# Nanobody mutations at the surface of peptide deformylase

The target is peptide deformylase from Bacillota.

Target sequence: MALREIRLSDDPILRKKSKEITEITDRIKILLDDMIDTMNEAEGVGLAAPQVGVLRRAVVIDVGEGPIKLINPVITEMKGEEIDIEGCLSVPNRSGTVSRPQWVKVRYLDENGKEKVLEGTGLLARAICHEIDHLEGILYIDKIIEEVEIEEKNLSDEV

Starting nanobody, numbered sequentially rather than by an antibody scheme: QVQLVESGGGLVQAGGSLRLSCAASGFTSSIFAMAWFRRAPGKEREFVAAINLPQGRTFYTDSVKGRFTISRDHAKNTVSLQMNSLRPEDTAVYYCAAAGFGGRPSAIESYHYWGQGTRVTVSA

Computed backbone of the complex, before any changes:
């Protein structure tokens, strides 16, 4: 169990496509466990392997029902649209509105190599889309509709 | 639209207790954290406590650990800050805040929705 360094947006690794995992080795299982520990230490609810410097198609997500380890995830269906604020652990100090499906179906392998299907709505759907984008070298800032500014009166000035 | 309204501030003697409340309305599905920040006279706004809404995890700045407790009321989108063993250095305006997806609950840059603040004064 080890924490890994979260890469920031100026690191070119975040713009590369991640490779499919063809064999689930002990090294991949350790990576997934380290990613969960790293995500939790960073106070996040999702993390993709490129964010820790590993170009493999692995994602971890925990939106309140325990961590889910997704190997080679592929969105197979999506419905609806919701526009809402997004940020990212790899892009500090920026936020903006991003359109995502309200509902997604994703096919993936678990850590034992079993094929799984997950349906997500709301926050989970957004997290799934956000993390899978990382595997394609896509950051949410590529999809910003409107940049969200911090209200300076509430953050910087005395009352 | 998201609105946050604080209540519960006031004047209290050192060693005393105070409970702040934050009523929230207009939340979307992407709001994932609520927090308290404070601004002491002449200082920048600083993190006090946060709760991540989907997991229920709580986060505290070191100076308030063991004295302050953040909690979420099941009456939805309402958070409270129980402040015990108050000290004069806890004197500040306390702000409720809410964060959208993808940020860190303890990081001020994650917060885009802010209340007006409620003043807490702790006398020696």
């Amino acid at each position: 169990m080890a924490l890994r360094e979260i890469r920031l947006s100026d690191d070119p690794i975040l713009r590369k496509k991640s490779k499919e995992i063809t064999e689930i080795t002990d090294r991949i299982k350790i990576l997934l466990d380290d990613m969960i520990d790293t995500m939790n230490e960073a106070e996040g609810v999702g993390l993709a392997a490129p964010q820790v410097g590993v170009l493999r198609r692995a994602v971890v997500i925990d939106v309140g029902e325990g961590p889910i380890k997704l190997i080679n995830p592929v969105i197979t269906e999506m419905k609806g649209e919701e526009i809402d604020i997004e940020g990212c652990l790899s892009v500090p100090n920026r936020s903006g509105t991003v359109s995502r499906p309200q509902w997604v179906k994703v096919r993936y392998l678990d850590e034992n190599g079993k094929e799984k299907v997950l349906e997500g709505t709301g926050l989970l759907a957004r997290a799934i889309c956000h993390e899978i984008d990382h595997l394609e070298g896509i950051l949410y800032i590529d999809k910003i509709i409107e940049e969200v500014e911090i209200e300076e009166k509430n953050l910087s000035d005395e009352v | 639209q998201v609105q946050l309204v604080e209540s519960g501030g006031g004047l209290v003697q050192a060693g005393g207790s105070l409970r702040l409340s934050c009523a929230a309305s207009g939340f979307t599905s992407s709001i994932f954290a609520m927090a308290w920040f404070r601004r002491a006279p002449g200082k920048e706004r600083e993190f006090v406590a946060a709760i991540n809404l989907p997991q229920g995890r709580t986060f505290y700045t070191d100076s308030v650990k063991g004295r302050f407790t953040i909690s979420r009321d099941h009456a939805k989108n309402t958070v409270s800050l129980q402040m015990n063993s108050l000290r004069p250095e806890d004197t500040a305006v306390y702000y409720c805040a809410a964060a959208g997806f993808g940020g860190r609950p303890s990081a001020i840059e994650s917060y885009h929705y802010w209340g007006q603040g409620t003043r807490v004064t702790v006398s020696a």

Every structure here is a prediction, and every binding outcome is inferred from those structures rather than measured.

## CDR3 and its neighbours

Mutant 1 brings G102->F, P105->Y and E109->T into the nanobody's CDR3, and the modelled interaction gets much weaker. In the starting design, G102 shares a backbone hydrogen bond with target C88, P105 rests against target E43, and E109 only grazes the surface. The mutant cannot be placed reliably, perhaps because the new rings crowd a closely fitted loop.

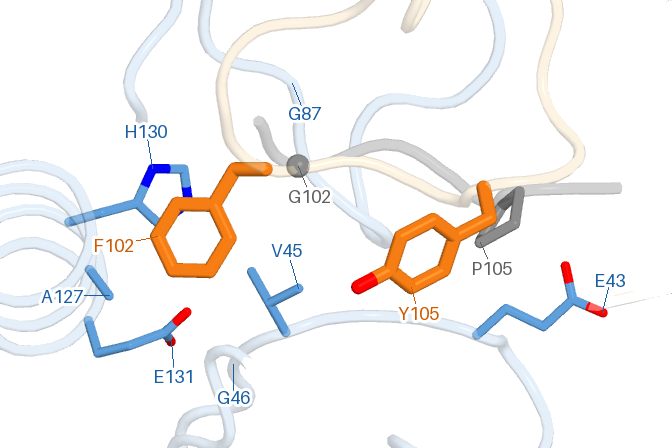
G102->F and P105->Y near target E43, G87 and H130, with old side chains gray, new ones orange and target residues blue. Dashes in these pictures mark polar contacts in a single prediction; the text follows the consensus of the predictions, so the two can differ.

Mutant 2 combines R57->L in CDR2 with F101->V and R104->H in CDR3. The predicted effect is strongly negative. The original F101 nestles among target V45, E86 and the helix residues L123, R126, A127 and H130, while binder R104 forms a salt bridge with target E43. No dependable pose emerges. Valine may underfill the pocket, though losing either arginine could also matter.

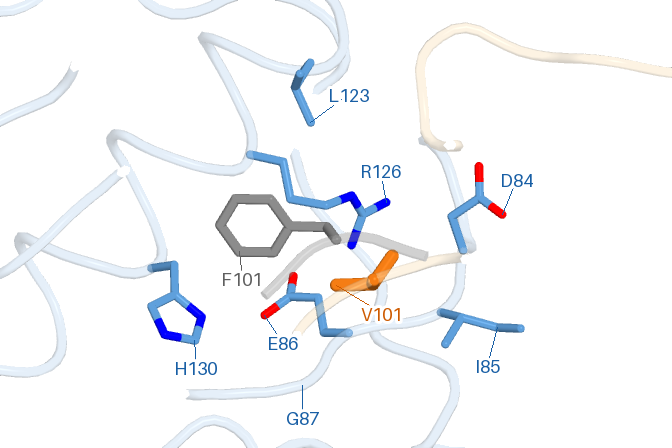
F101->V laid onto the earlier pose, among target E86, L123, R126 and H130.

With R57->I, I108->L and E109->D, mutant 3 also has a far weaker modelled interaction. Its placement is uncertain. CDR3 residues I108 and E109 had only glancing contacts, so suspicion falls on losing R57 and its hydrogen bond to the backbone of target N40.

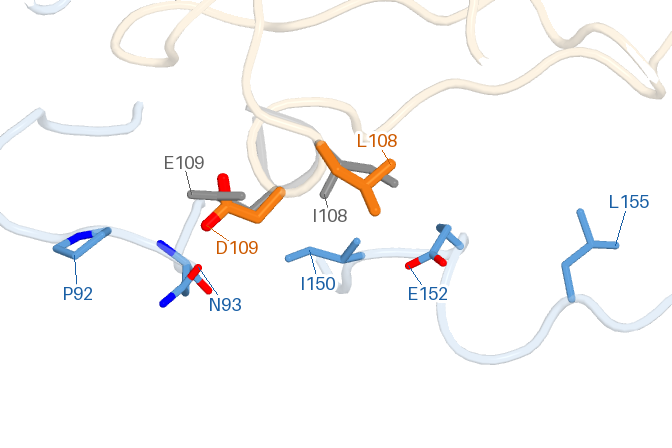
E109->D and I108->L beside target N93, I150 and L155.

Mutant 4 carries F101->Y, G103->V and I108->L, all in CDR3. The modelled interaction gets stronger, and this mutant replaces the starting design as the incumbent. Y101 keeps most of the pocket contacts and the backbone bond to target G87, and adds a hydrogen bond to target E131, which phenylalanine's side chain cannot make. V103 lies against target G87, whereas the glycine merely brushed target E43. L108 has no lasting contact, so the other two mutations are the likelier contributors, though neither is tested alone.

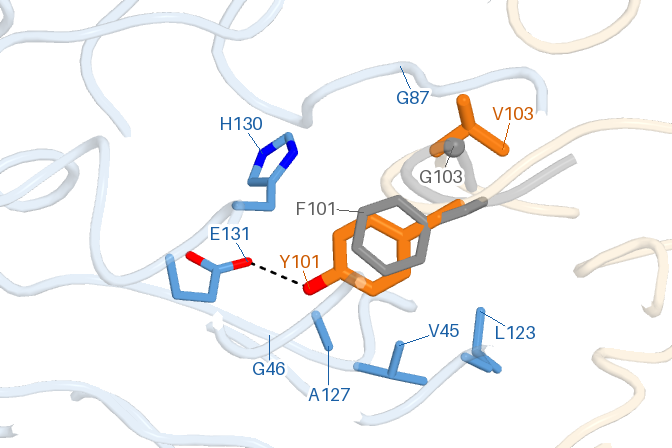
F101->Y and G103->V with target V45, G87, H130 and E131.

For mutant 5, T28->R in CDR1 plus G102->L, the predicted effect is sharply negative. In the incumbent, T28 hardly reaches the target, while G102 makes backbone hydrogen bonds with target C88 and L89. The mutant finds no convincing pose, again suggesting little room for a side chain at binder position 102.

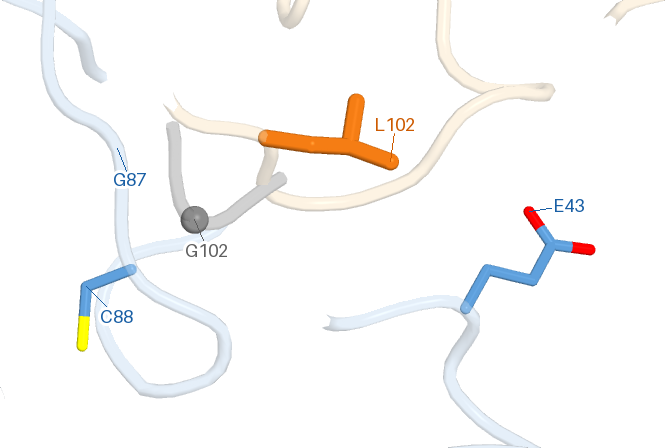
G102->L next to target E43, G87 and C88.

## Around target E43, V45 and I85

Mutant 6 pairs F32->M in CDR1 with S106->H in CDR3, and the modelled interaction weakens. Methionine preserves the contact with target V45. Histidine still hydrogen-bonds to target E43, but the bond from the binder backbone disappears, as does the salt bridge from binder R104. A bulkier residue may disturb the polar network around that glutamate.

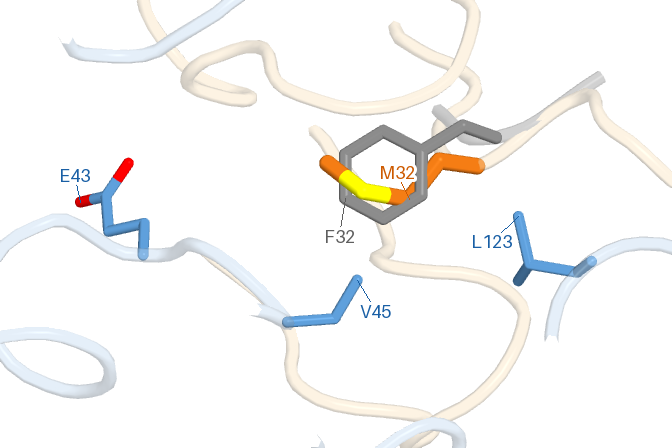
F32->M near target E43, V45 and L123.

A99->G and Y113->N, at opposite ends of CDR3, give mutant 7 a large negative predicted effect. Neither alanine nor glycine holds a contact at position 99, but asparagine gives up the tyrosine's packing on target I85. Binder G102 also loses its bond to target L89, and V103 its contact with target G87, so the loop may be less well supported.

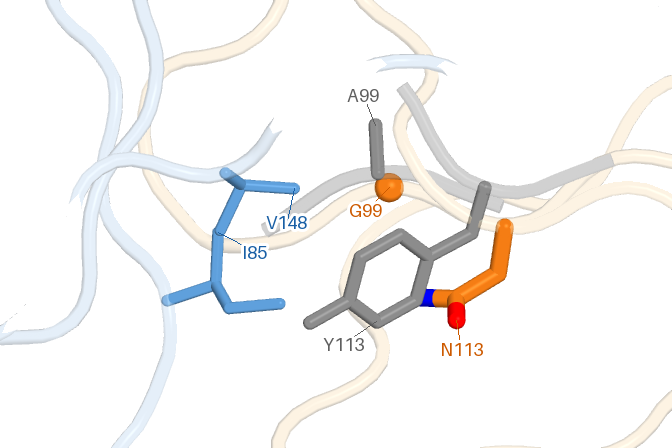
Y113->N and A99->G with target I85 and V148.

Mutant 8 introduces P54->T in CDR2 and G100->I in CDR3. The modelled interaction becomes far weaker. P54 had sat against the hydrophobic target residues V63 and L123, while G100 skimmed target I85. Proline's rigidity may be missed, or branched isoleucine may fit poorly, but there is no trustworthy pose to decide between them.

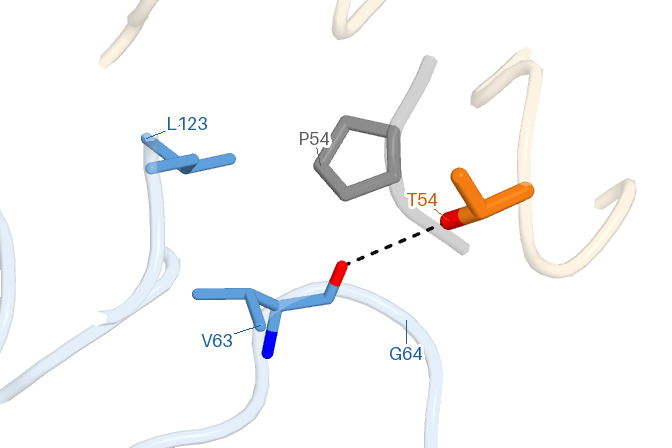
P54->T beside target V63, G64 and L123.

In mutant 9, F32->I, P105->N and S106->R have a strongly negative predicted effect. Locally they look attractive: I32 reaches target L123 as well as V45, N105 adds a bond to the backbone of target E43, and R106 forms a salt bridge with that glutamate. However, binder G102 loses its bonds to target C88 and L89, and V103 leaves target G87. The gains apparently cannot pay for unseating this stretch of CDR3.

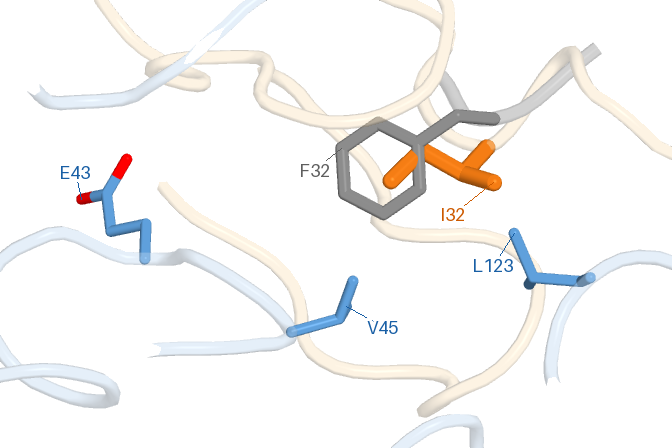
F32->I with target E43, V45 and L123.

Mutant 10 makes S29->Y in CDR1 and G100->F in CDR3. The predicted effect is positive, and both mutations join the incumbent. Serine's hydrogen bond to target E82 gives way to a tyrosine lying across the target strand residues I83, D84, I85 and T97. F100 also settles on target I85, which glycine scarcely reached. The rings plausibly help by covering this partly hydrophobic surface, though their shares cannot be separated. Binder Y101 loses its bond to target E131, and G102 its bond to target L89, so neither bond appears essential.

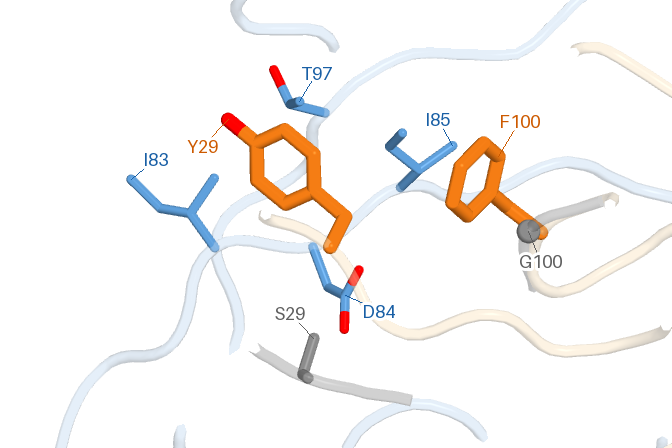
S29->Y and G100->F at target I83, D84, I85 and T97, with the old binder laid onto the new pose.

## The pocket and its rim

Mutant 11, with P54->G, G102->D and R104->L, greatly weakens the modelled interaction. In the incumbent, P54 touches target L123, G102 bonds to target C88, and R104 lies along target A42 and E43. No reliable placement results. Adding an acid and removing a positive charge near that glutamate may be unfavorable, as may loosening CDR2.

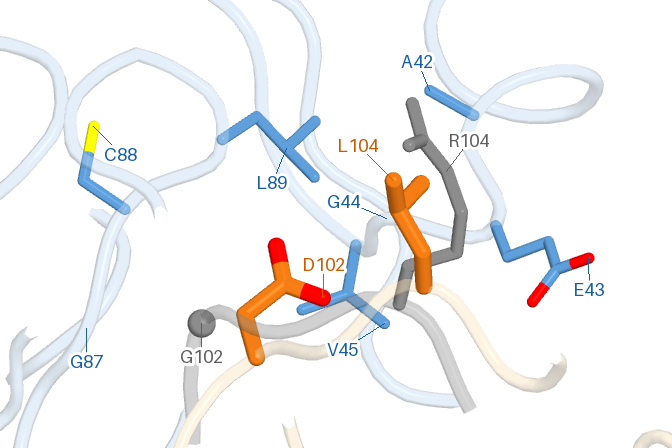
G102->D and R104->L laid onto the earlier pose, near target A42, E43 and C88.

The predicted effect of mutant 12, F32->L with P54->I, is heavily negative. The original residues contact target V45 and L123 respectively, and the mutant's pose is unresolved. Both replacements are hydrophobic, which suggests that shape or loop geometry matters at one or both sites.

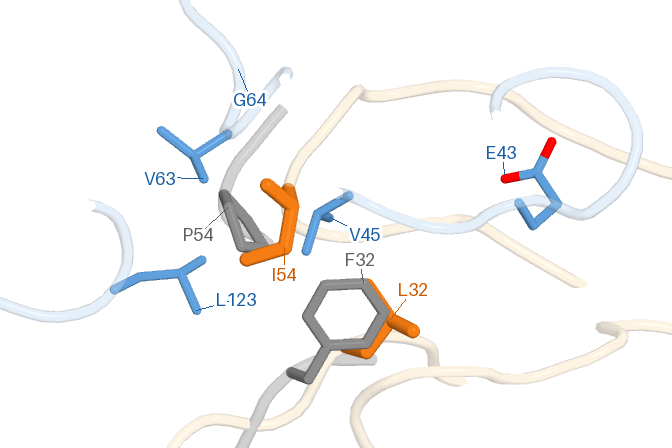
P54->I and F32->L near target V45, V63 and L123.

Mutant 13 tries Y101->W and G102->V, and the modelled interaction gets much weaker. Tryptophan touches target V45 and G87 but loses the tyrosine's contacts with the helix. The backbone bonds to target G87 and C88 vanish too, leaving V102 just brushing target A42 and E43. The enlarged pair seems too bulky to seat in the pocket.

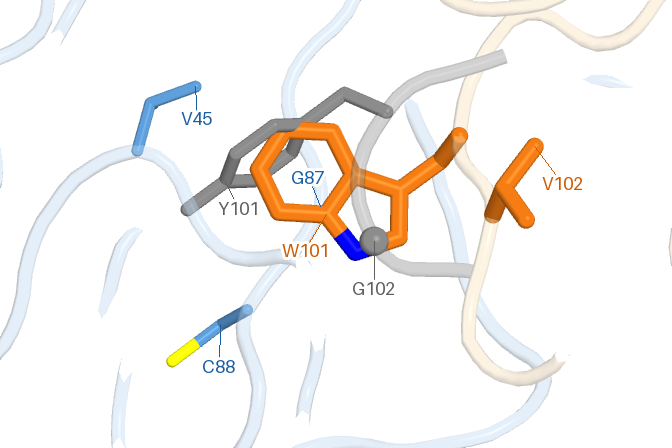
Y101->W and G102->V at target V45, G87 and C88, with the old binder laid onto the new pose.

Mutant 14 joins S30->R in CDR1 to Q55->R and F59->Y in CDR2, with a large negative predicted effect. The arginines form salt bridges with target D84 and D62 respectively, where their predecessors made hydrogen bonds, and Y59 adds a hydrogen bond to target E43. Yet the nanobody shifts, and its Y101 loses target V45, E86 and the backbone bond to G87. The new charge pairs may draw it away from its better seating.

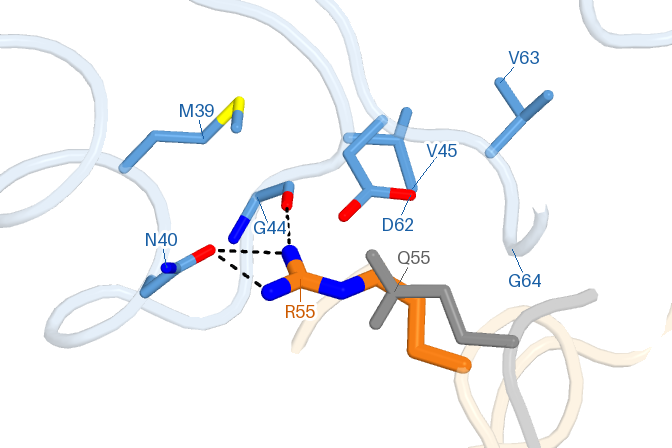
Q55->R among target N40, G44 and D62.

Y29->F, Y101->F and H112->N leave mutant 15 with a much weaker modelled interaction. It has no credible pose. Both aromatic swaps keep the ring, and F101 occupied the pocket in the starting design. That points tentatively to CDR3 residue H112, which had hydrogen-bonded to target S95 and leaned on target I150, although the lost hydroxyls may contribute.

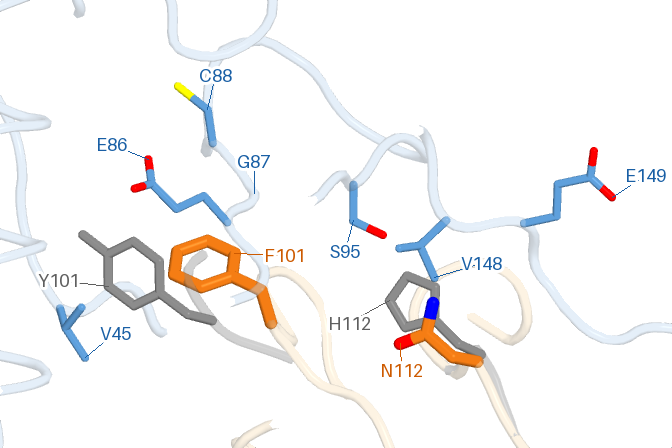
Y101->F and H112->N with target V45, G87, S95 and V148.

## The flanking target strands and the E43 loop

Mutant 16 carries Y29->L and Y113->H, and the predicted effect is strongly negative. Leucine retains target I85 and T97 but, unlike tyrosine, does not span I83 and D84. Binder position 113 is now marginal to the interface with either side chain. Binder Y101 also loses target L123 and its backbone bond to target G87, a change the local contacts do not explain.

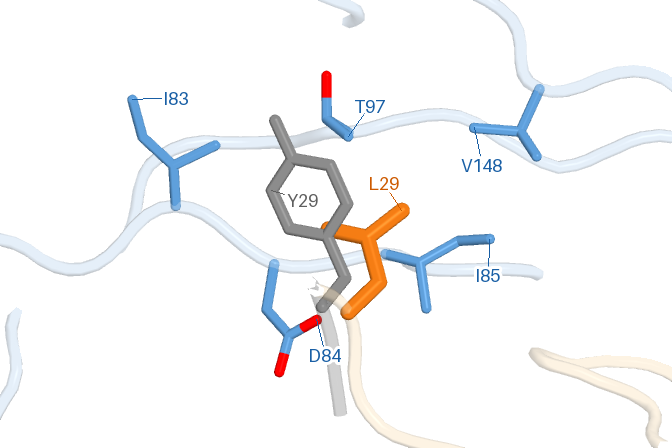
Y29->L against target I83, D84, I85 and T97.

With R57->G, F59->S and S106->N, the modelled interaction of mutant 17 is far weaker. R57 had bonded to the backbone of target N40, while F59 and S106 held target E43 through packing and hydrogen bonds respectively. The mutant cannot be positioned with confidence, possibly because several supports on one flank change together.

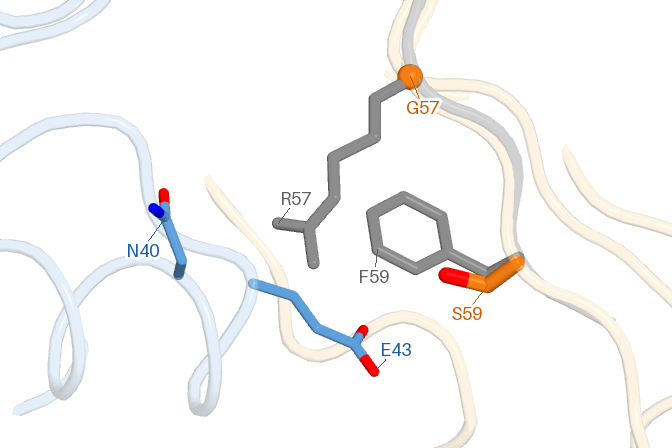
R57->G and F59->S laid onto the earlier pose, beside target N40 and E43.

## The whole interface

The best design is mutant 10, whose modelled interaction is much stronger than the starting nanobody's. It carries S29->Y, G100->F, F101->Y, G103->V and I108->L.

Final sequence: QVQLVESGGGLVQAGGSLRLSCAASGFTYSIFAMAWFRRAPGKEREFVAAINLPQGRTFYTDSVKGRFTISRDHAKNTVSLQMNSLRPEDTAVYYCAAAFYGVRPSALESYHYWGQGTRVTVSA

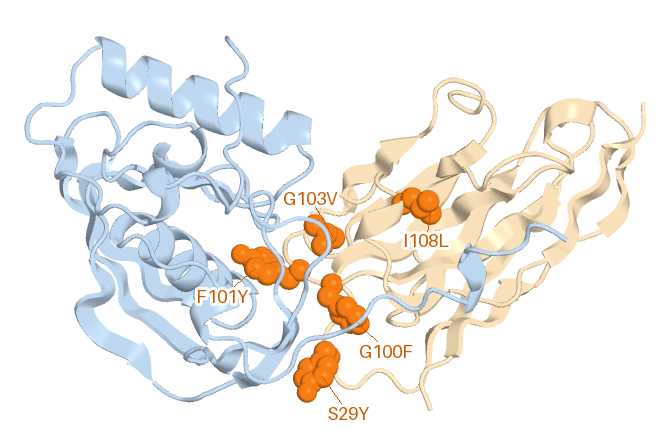
The final complex, with the target pale blue, the binder pale orange and side chains that differ from the start as orange spheres.

The predictions favor a CDR3 that seats tyrosine or phenylalanine at position 101 between target V45 and the L123–H130 helix, followed by glycine at 102, with backbone bonds to target G87 and C88. They also favor aromatic rings at binder positions 29 and 100, covering the strand surface around target I85.

Around that core, the preferred design keeps F32 on target V45 and P54 on target L123. Its S30, Q55, R57 and H112 supply hydrogen bonds, and its F59, R104, P105 and small, polar S106 surround target E43.

The predictions disfavor mutants that put a side chain at binder position 102, place valine or tryptophan at 101, or replace F32, P54, R57 or S106. Because the mutations always come in groups, these individual preferences remain inferences. New salt bridges at the rim bring no net predicted benefit when CDR3 loses backbone bonds in the pocket.